Q: The target is the RNA-binding protein KhpA from Clostridia: MKELLKTVVKPLLHHPEELQIEESREGKKIKLEVKVDPDDMGRIIGKGGKRANAIRSVMKAKGTIDGVRIIVDIVE

The starting antibody Fv, numbered sequentially along each chain, is: VH: EVQLVQSGAEVKKPGESLKISCKGSGYSFKYFWMGWVRQMPGKGLEWMGIISPADSNTRYSPSFQGQVTISADKSITTAYLQWSSLKASDTAMYYCARGLQIGDPEAFGLWGQGTLVTVSS VL: DIVMTQTPLSSPVTLGQPASISCRSSQSLVGPNLGNYLSWLQQRPGQPPRLLIYEASNRASGVPDRFSGSGAGTDFTLKISRVEAEDVGVYYCMQRYQLPFTFGGGTKVEIK

The predicted pose of the binder on its target:
Amino acid sequence: MKELLKTVVKPLLHHPEELQIEESREGKKIKLEVKVDPDDMGRIIGKGGKRANAIRSVMKAKGTIDGVRIIVDIVE
Amino acid sequence: EVQLVQSGAEVKKPGESLKISCKGSGYSFKYFWMGWVRQMPGKGLEWMGIISPADSNTRYSPSFQGQVTISADKSITTAYLQWSSLKASDTAMYYCARGLQIGDPEAFGLWGQGTLVTVSS
Amino acid sequence: DIVMTQTPLSSPVTLGQPASISCRSSQSLVGPNLGNYLSWLQQRPGQPPRLLIYEASNRASGVPDRFSGSGAGTDFTLKISRVEAEDVGVYYCMQRYQLPFTFGGGTKVEIK
């Protein structure tokens, strides 16, 4: 899951080297905490939240296929 | 701590204007959608609309479109709900609510304490 | 508009016993990501609403594990495994699948 999220997110960033993803699991629930360079926050969120929602949708669809629940949390 | 603090109770007469506020603190205000919910006395919840403070993208329930104005001032981390001309039927409790996650276009994750608005002649 | 129908309207429960609240939507709440855009709120007497469950089954932070959500599509259930005195209040389901967002009519849980 972490590597898929990196693949989805990195092309959006001006500072992909600053991307940090922390993964934690509780049963069938996987939480991915995403931290980016402050200058990239607007790019990862997108106008009206559209990019953040698209990222979450891709990850949730993969999670459903794999029988797990994916939570993508963008943090500062 | 993360908080939404709403302005105090209001007693108004029909035809008067009113602007109530919801101040967010303890988080990055501009990244979370903020919404307003009406609860008439003894009744359930009604969604009024939401705003993204970052770009002022605003969505209204059709029932409230043209009846109220939702706005935000990110420099003072405050959202607003405003009437140009109050009616007695506007008597209700008004809640602001913030989204659960950064960028997610919803506003039900964290709630203010409510602002009671009473409109009577 | 998506109509949200809750049953029962009132649920008197013996302290320590389970409670079950049903919510039915007039159309499917399954989004493109296969997630269910259904939330549950609790409103204790004299208090603002509080998020309990999001996306049908995810407990919000700080919500006791005696609360659980289940269901998909158009039929959803909130369960309280053992009702405590602090659980008295009105429970609302809410959809955020499409605008306008809409609430169920509420279910009052009370101790008998």

A: All structures and binding outcomes here are computational predictions, not measurements.

Q: The first trial pairs VL N33F with VL N58V. VL N33 rests against target S57 and K60, while VL N58 packs and hydrogen-bonds with target R69. In what direction, if any, would the pair move binding?

A: Predicted binding stays about level, so the starting design stands. VL F33 touches target S57 and A61, and VL V58 meets target R69 without the hydrogen bond.

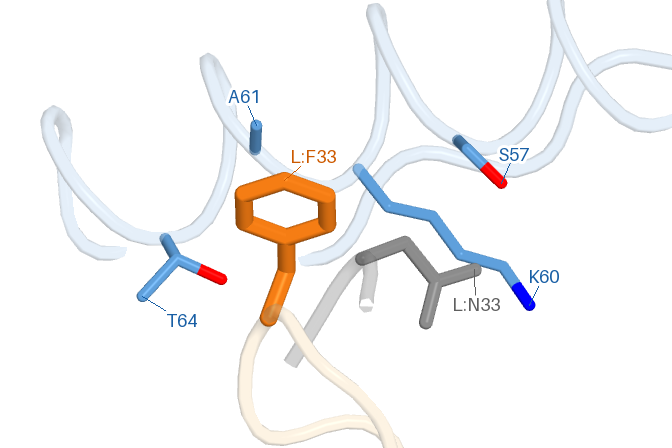
VL N33F, old side chain gray and new orange, with target S57, K60, A61 and T64 in blue. Throughout, dashed lines are the polar contacts of just the one model drawn; the text follows the consensus of the predictions, so the two can differ.

Q: VH Y31 lies against target M41, I45 and E76. True or false: VH Y31M, with VL N58Y beside target R69, strengthens binding.

A: False; predicted binding weakens. Neither new residue can be placed reliably, so the contacts offer no explanation.

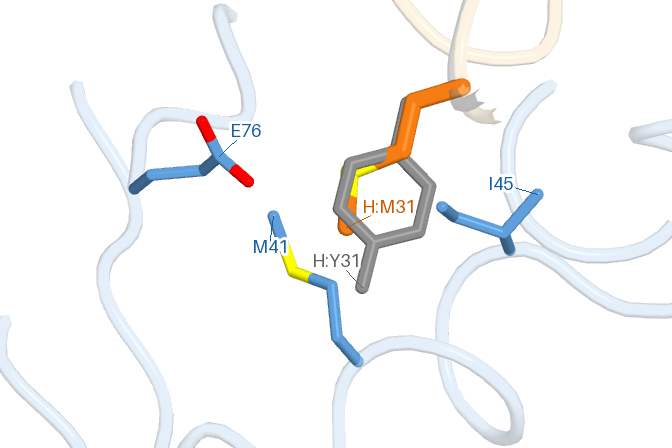
VH Y31M with target M41, I45 and E76.

Q: VL N58F alone replaces the asparagine bonded to target R69. Is binding stronger or weaker?

A: Far stronger in the prediction, making this the best design so far. VL F58 contacts target K29, R69 and I71, and VL Y54 and E55 also reach that isoleucine. VH Q101 shifts from target R56 to D73, and VL R96 no longer sits near the like charge of target K60. The ring probably suits the nonpolar surface formed by isoleucine and the lysine and arginine stems.

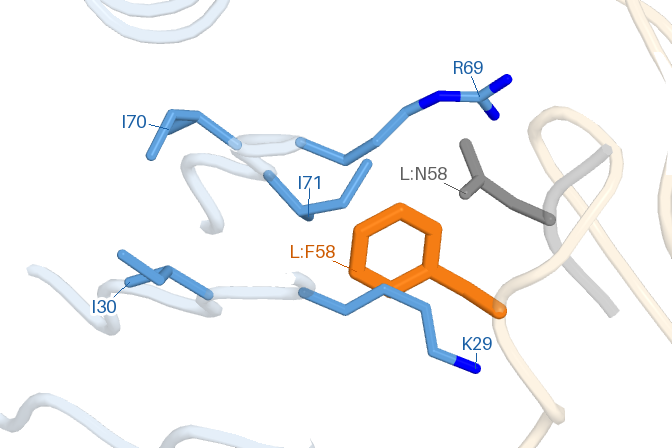
VL N58F with target K29, R69 and I71.

Q: VL F58I replaces that ring, and VH S28Y replaces a serine hydrogen-bonded to target E76. How does this compare with the best design so far?

A: It is predicted to bind far worse. VH Y28 touches target M41 and E76, with a backbone hydrogen bond to the latter. VL I58 keeps target R69 and I71 but misses K29. Either the added bulk or the lost ring could be responsible.

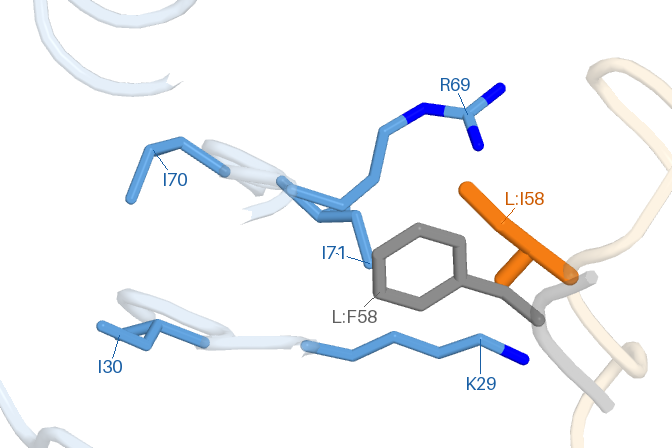
VL F58I with target K29, R69 and I71.

Q: VH S28D alone changes the serine bonded to target E76. Which way, if any, does binding move?

A: Sharply downward in the model. VH D28 has a backbone hydrogen bond with target E76, but their negative charges probably repel. VH Y31 also loses contact with that glutamate.

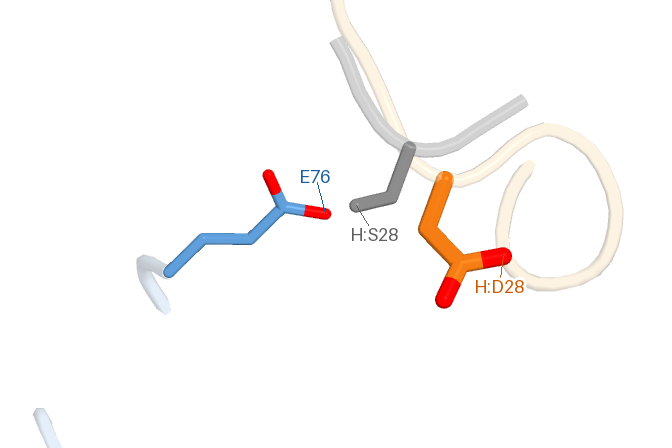
VH S28D with target E76.

Q: VH Y31 touches target M41, I45 and E76, and VL R59 forms a salt bridge with target E26. True or false: VH Y31R with VL R59W strengthens binding.

A: False; computed binding is far weaker. No dependable arrangement emerges for either residue, and their effects cannot be separated.

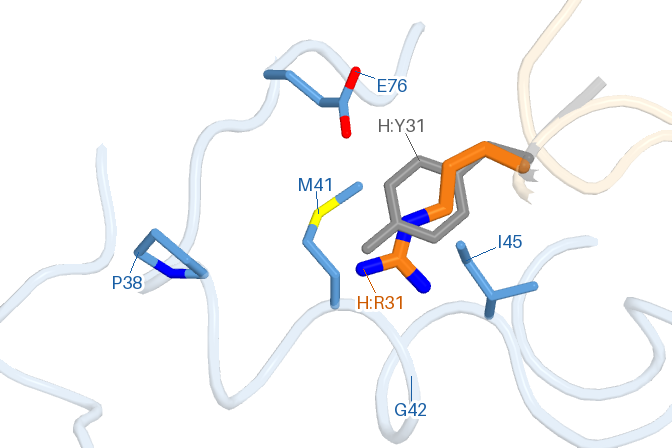
VH Y31R with target M41, I45 and E76.

Q: VL R59E reverses the charge facing target E26. Stronger or weaker?

A: Neither; predicted binding is about equal, and the arginine stays. VL E59 sits near target E26 but forms a salt bridge with target K29, which may offset the repulsion.

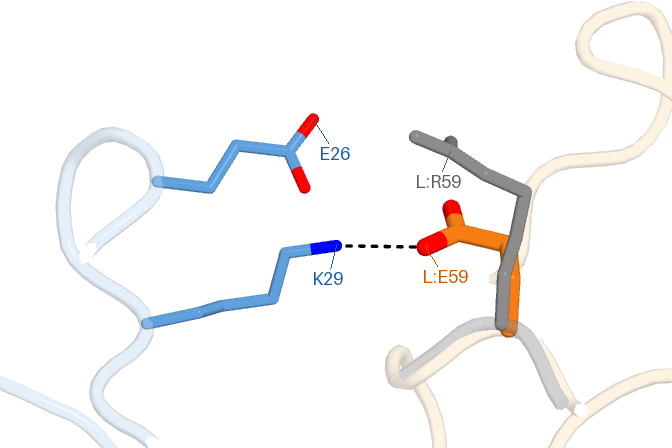
VL R59E with target E26 and K29.

Q: VH S28 hydrogen-bonds to target E76, while VL L34 has no consistent contact. Following VH S28T and VL L34G, how does the binder compare?

A: It is predicted to bind better, and both substitutions carry forward. VH T28 keeps the bond to target E76 and adds a backbone one. VL G34 grazes target T64, while VL N33 gains hydrogen bonds to target S57 and T64. The extra bonds plausibly help, though neither substitution can take sole credit.

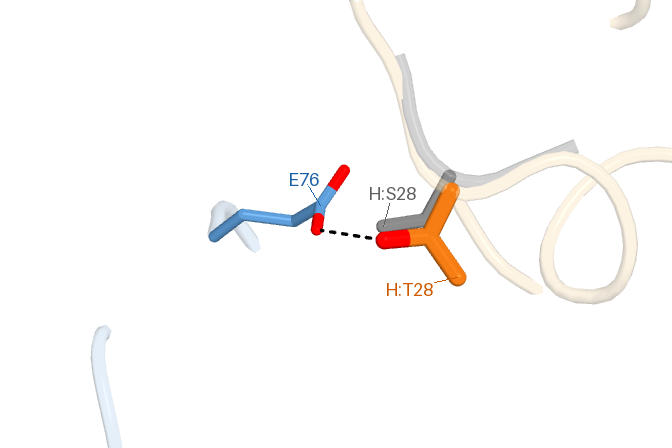
VH S28T with target E76.

Q: VL F58K replaces the ring lying on target K29, R69 and I71. In what direction, if any, would binding move?

A: Steeply downward, by prediction. The lysine's placement is uncertain, but a positive charge probably fits poorly beside target K29 and R69.

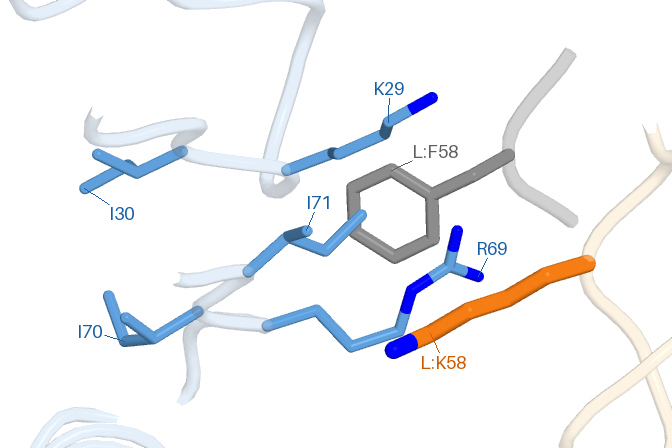
VL F58K with target K29, R69 and I71.

Q: VH Q101 rests against target D73. True or false: VH Q101R strengthens binding.

A: False; modelled binding gets weaker. The arginine touches target I71 and D73 but also approaches target R56, whose like charge may outweigh the added packing.

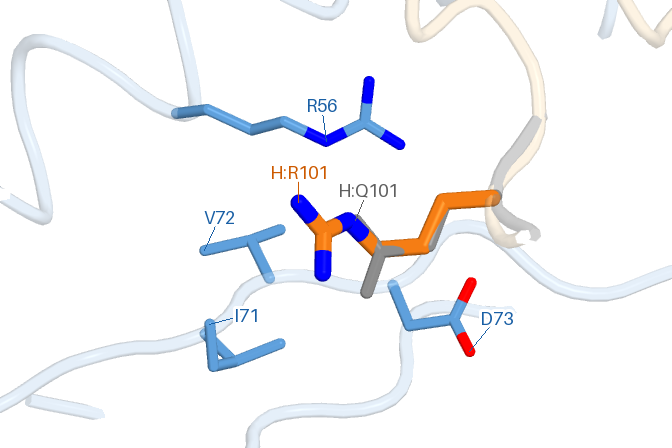
VH Q101R with target R56, I71 and D73.

Q: VH I102 contacts target I45 and V75 and has a backbone hydrogen bond with target R56. Is binding stronger or weaker with VH I102N?

A: Far weaker in the prediction. The backbone bond survives, but both nonpolar contacts vanish, suggesting that this spot needs a hydrophobic side chain. New hydrogen bonds elsewhere apparently fail to compensate.

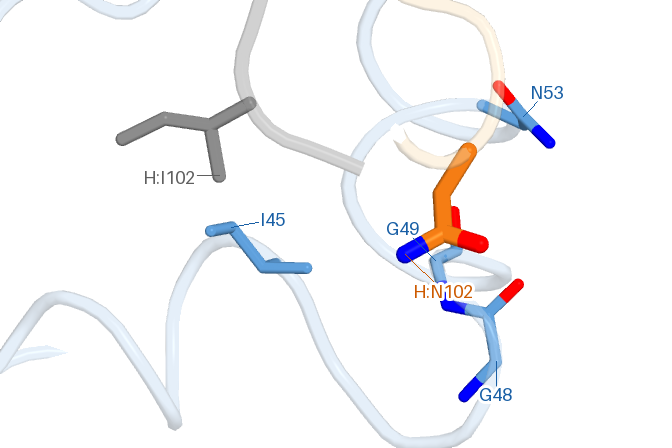
VH I102N with target I45, G48, G49 and N53, the old binder overlaid on the new pose.

Q: VH P105 only brushes target N53. Following VH P105Q, how does the binder compare with the best design so far?

A: It is expected to bind far worse. The glutamine reaches target I71, but backbone hydrogen bonds from VH G103 to target N53 and VH T28 to target E76 disappear. Proline may matter by holding its loop in shape.

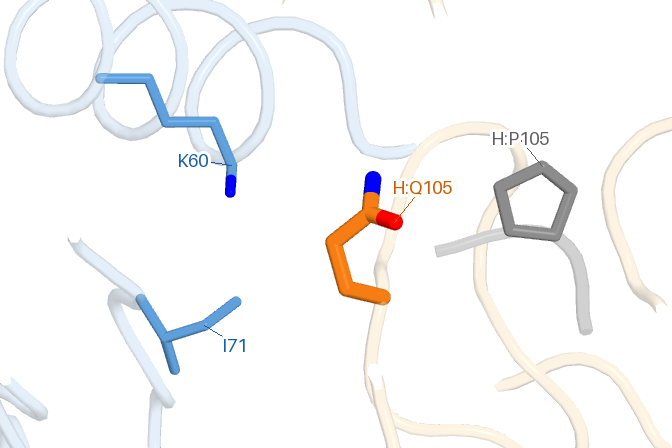
VH P105Q with target K60 and I71, the old binder overlaid on the new pose.

Q: VH W33 lightly touches target G48. Which way, if any, would VH W33L move binding?

A: Far downward in the model. Leucine sits more firmly against target G48, yet VH G103 loses its bond to target N53. The tryptophan perhaps supports the neighboring loop.

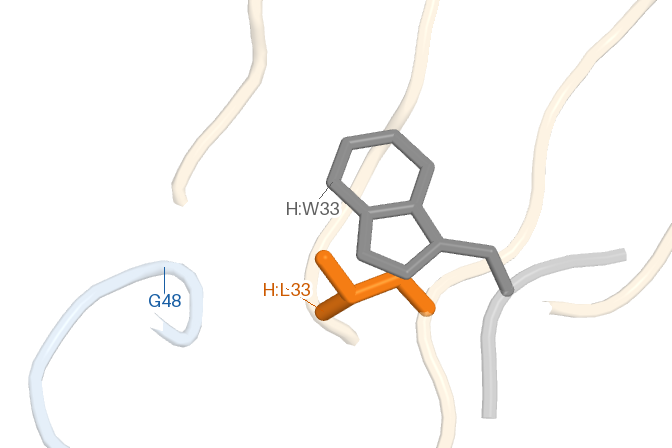
VH W33L with target G48.

Q: VL S57 has a backbone hydrogen bond with target K29, and VL F58 covers target K29, R69 and I71. True or false: VL S57Y with VL F58V strengthens binding.

A: False; predicted binding falls greatly. VL Y57 keeps the bond and touches target R69, but VL V58 reaches only target I71, which VL Y54 no longer contacts. Reduced coverage is a plausible cause, though the pairing leaves it unproven.

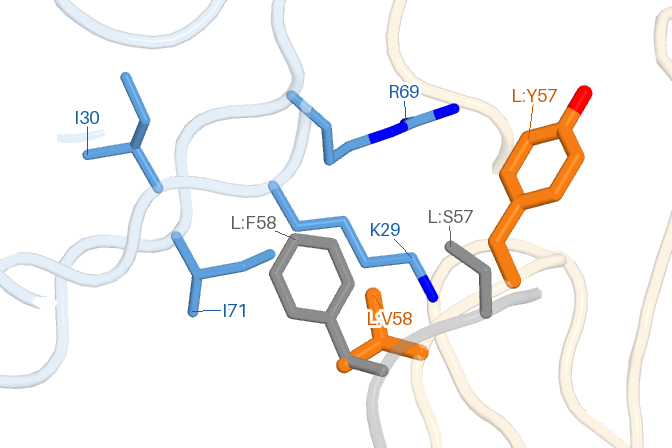
VL S57Y and F58V with target K29, R69 and I71.

Q: VH Y31 meets target M41, I45 and E76, and the framework residue VL Y54 meets target I71. With VH Y31M and VL Y54W, is binding stronger or weaker?

A: Much weaker, as computed. Both positions keep their partners, although VL E55 loses target I71. The contacts do not readily explain so large a drop.

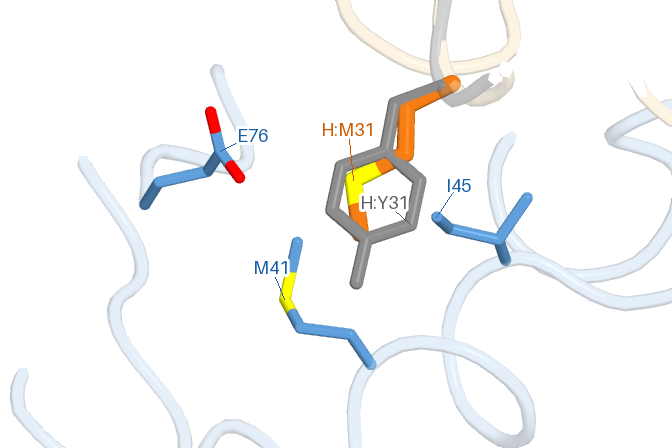
VH Y31M with target M41, I45 and E76.

Q: VL G35 has no stable contact with the target. Following VL G35T, how does the binder compare?

A: It is predicted to bind better and becomes the best design so far. The threonine just skims target K60 and R69. Such light contact explains little, though threonine may steady a flexible loop.

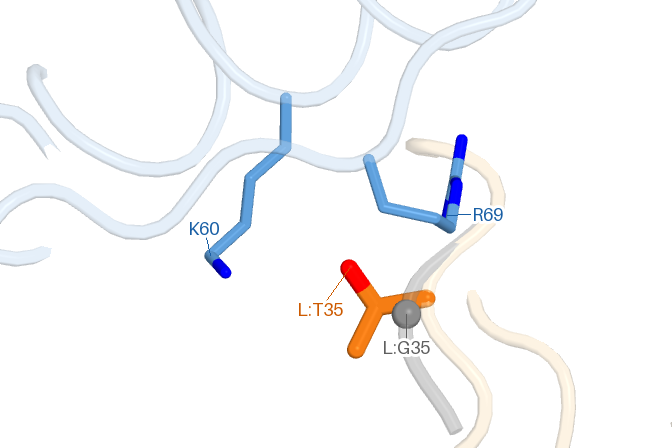
VL G35T with target K60 and R69.

Q: VL S57K changes the serine sharing a backbone hydrogen bond with target K29. In what direction, if any, does binding move?

A: Sharply downward in the prediction. The lysine finds no lasting partner, and VH T28 and G103 lose their backbone bonds to the target. Repulsion from target K29 and R69 may shift the binder.

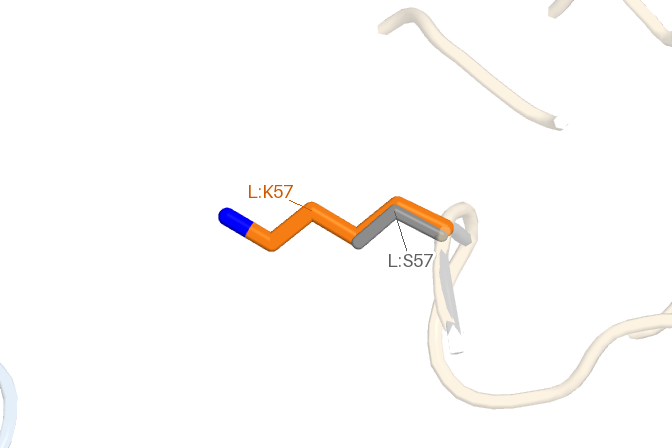
VL S57K, the old binder overlaid on the new pose, with no target residue near enough to draw.

Q: VH T28 hydrogen-bonds twice to target E76, and VL G34 now has a backbone bond with target R69. True or false: VH T28H with VL G34S strengthens binding.

A: False; modelled binding is far weaker. VH H28 keeps both bonds and adds packing against target E76. VL S34 loses the backbone bond and merely grazes target T64, while VL N33 lets go of target S57. A disturbed VL loop could explain this, but the histidine may also contribute.

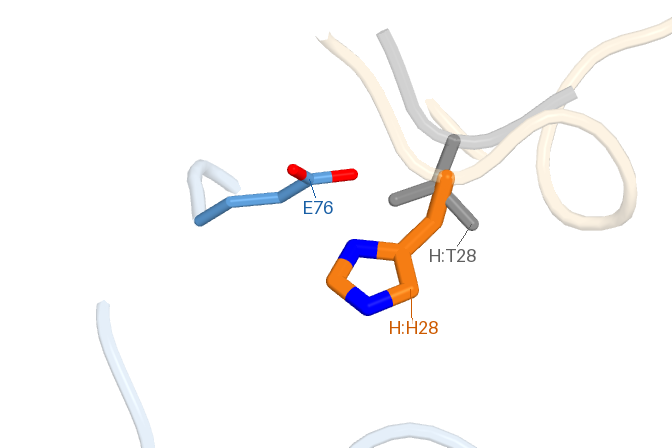
VH T28H with target E76.

Q: Which design is best overall?

A: The one carrying VH S28T with VL L34G, G35T and N58F, predicted to bind far better than the start: VH: EVQLVQSGAEVKKPGESLKISCKGSGYTFKYFWMGWVRQMPGKGLEWMGIISPADSNTRYSPSFQGQVTISADKSITTAYLQWSSLKASDTAMYYCARGLQIGDPEAFGLWGQGTLVTVSS VL: DIVMTQTPLSSPVTLGQPASISCRSSQSLVGPNGTNYLSWLQQRPGQPPRLLIYEASFRASGVPDRFSGSGAGTDFTLKISRVEAEDVGVYYCMQRYQLPFTFGGGTKVEIK

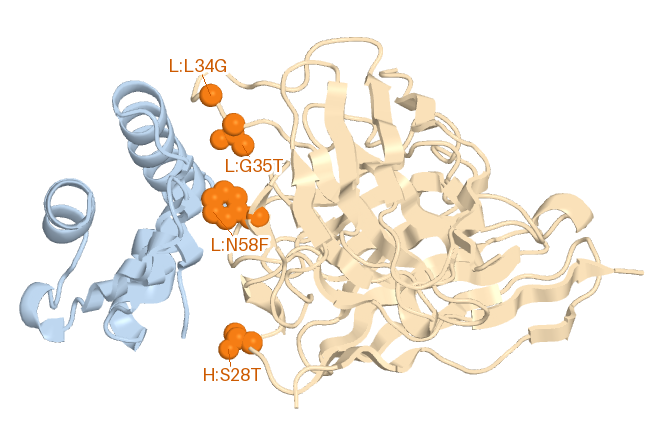
The final complex, target pale blue and binder pale orange, with side chains that differ from the start as orange spheres.

Q: What does this target want from a binder?

A: The predictions favor covering two patches. On one, phenylalanine at VL 58, the clearest single gain, spans target K29, K31, R69 and I71, with VL Y54 and E55 also against the isoleucine. On the other, aromatic VH Y31 covers target M41 and I45, and hydrophobic VH I102 joins it on the latter.

Around these, they favor hydrogen bonds from VH T28 to target E76 and from VL N33 to target S57 and T64, plus a salt bridge from VL E55 to target K60. Small residues suit VL 34, 35 and 57, while VL 59 tolerates either charge.

They disfavor lysine at VL 57 or 58, arginine at VH 101, aspartate at VH 28 and polar asparagine at VH 102. They also favor keeping VH W33 and P105, which hardly touch the target but may shape the loop that does.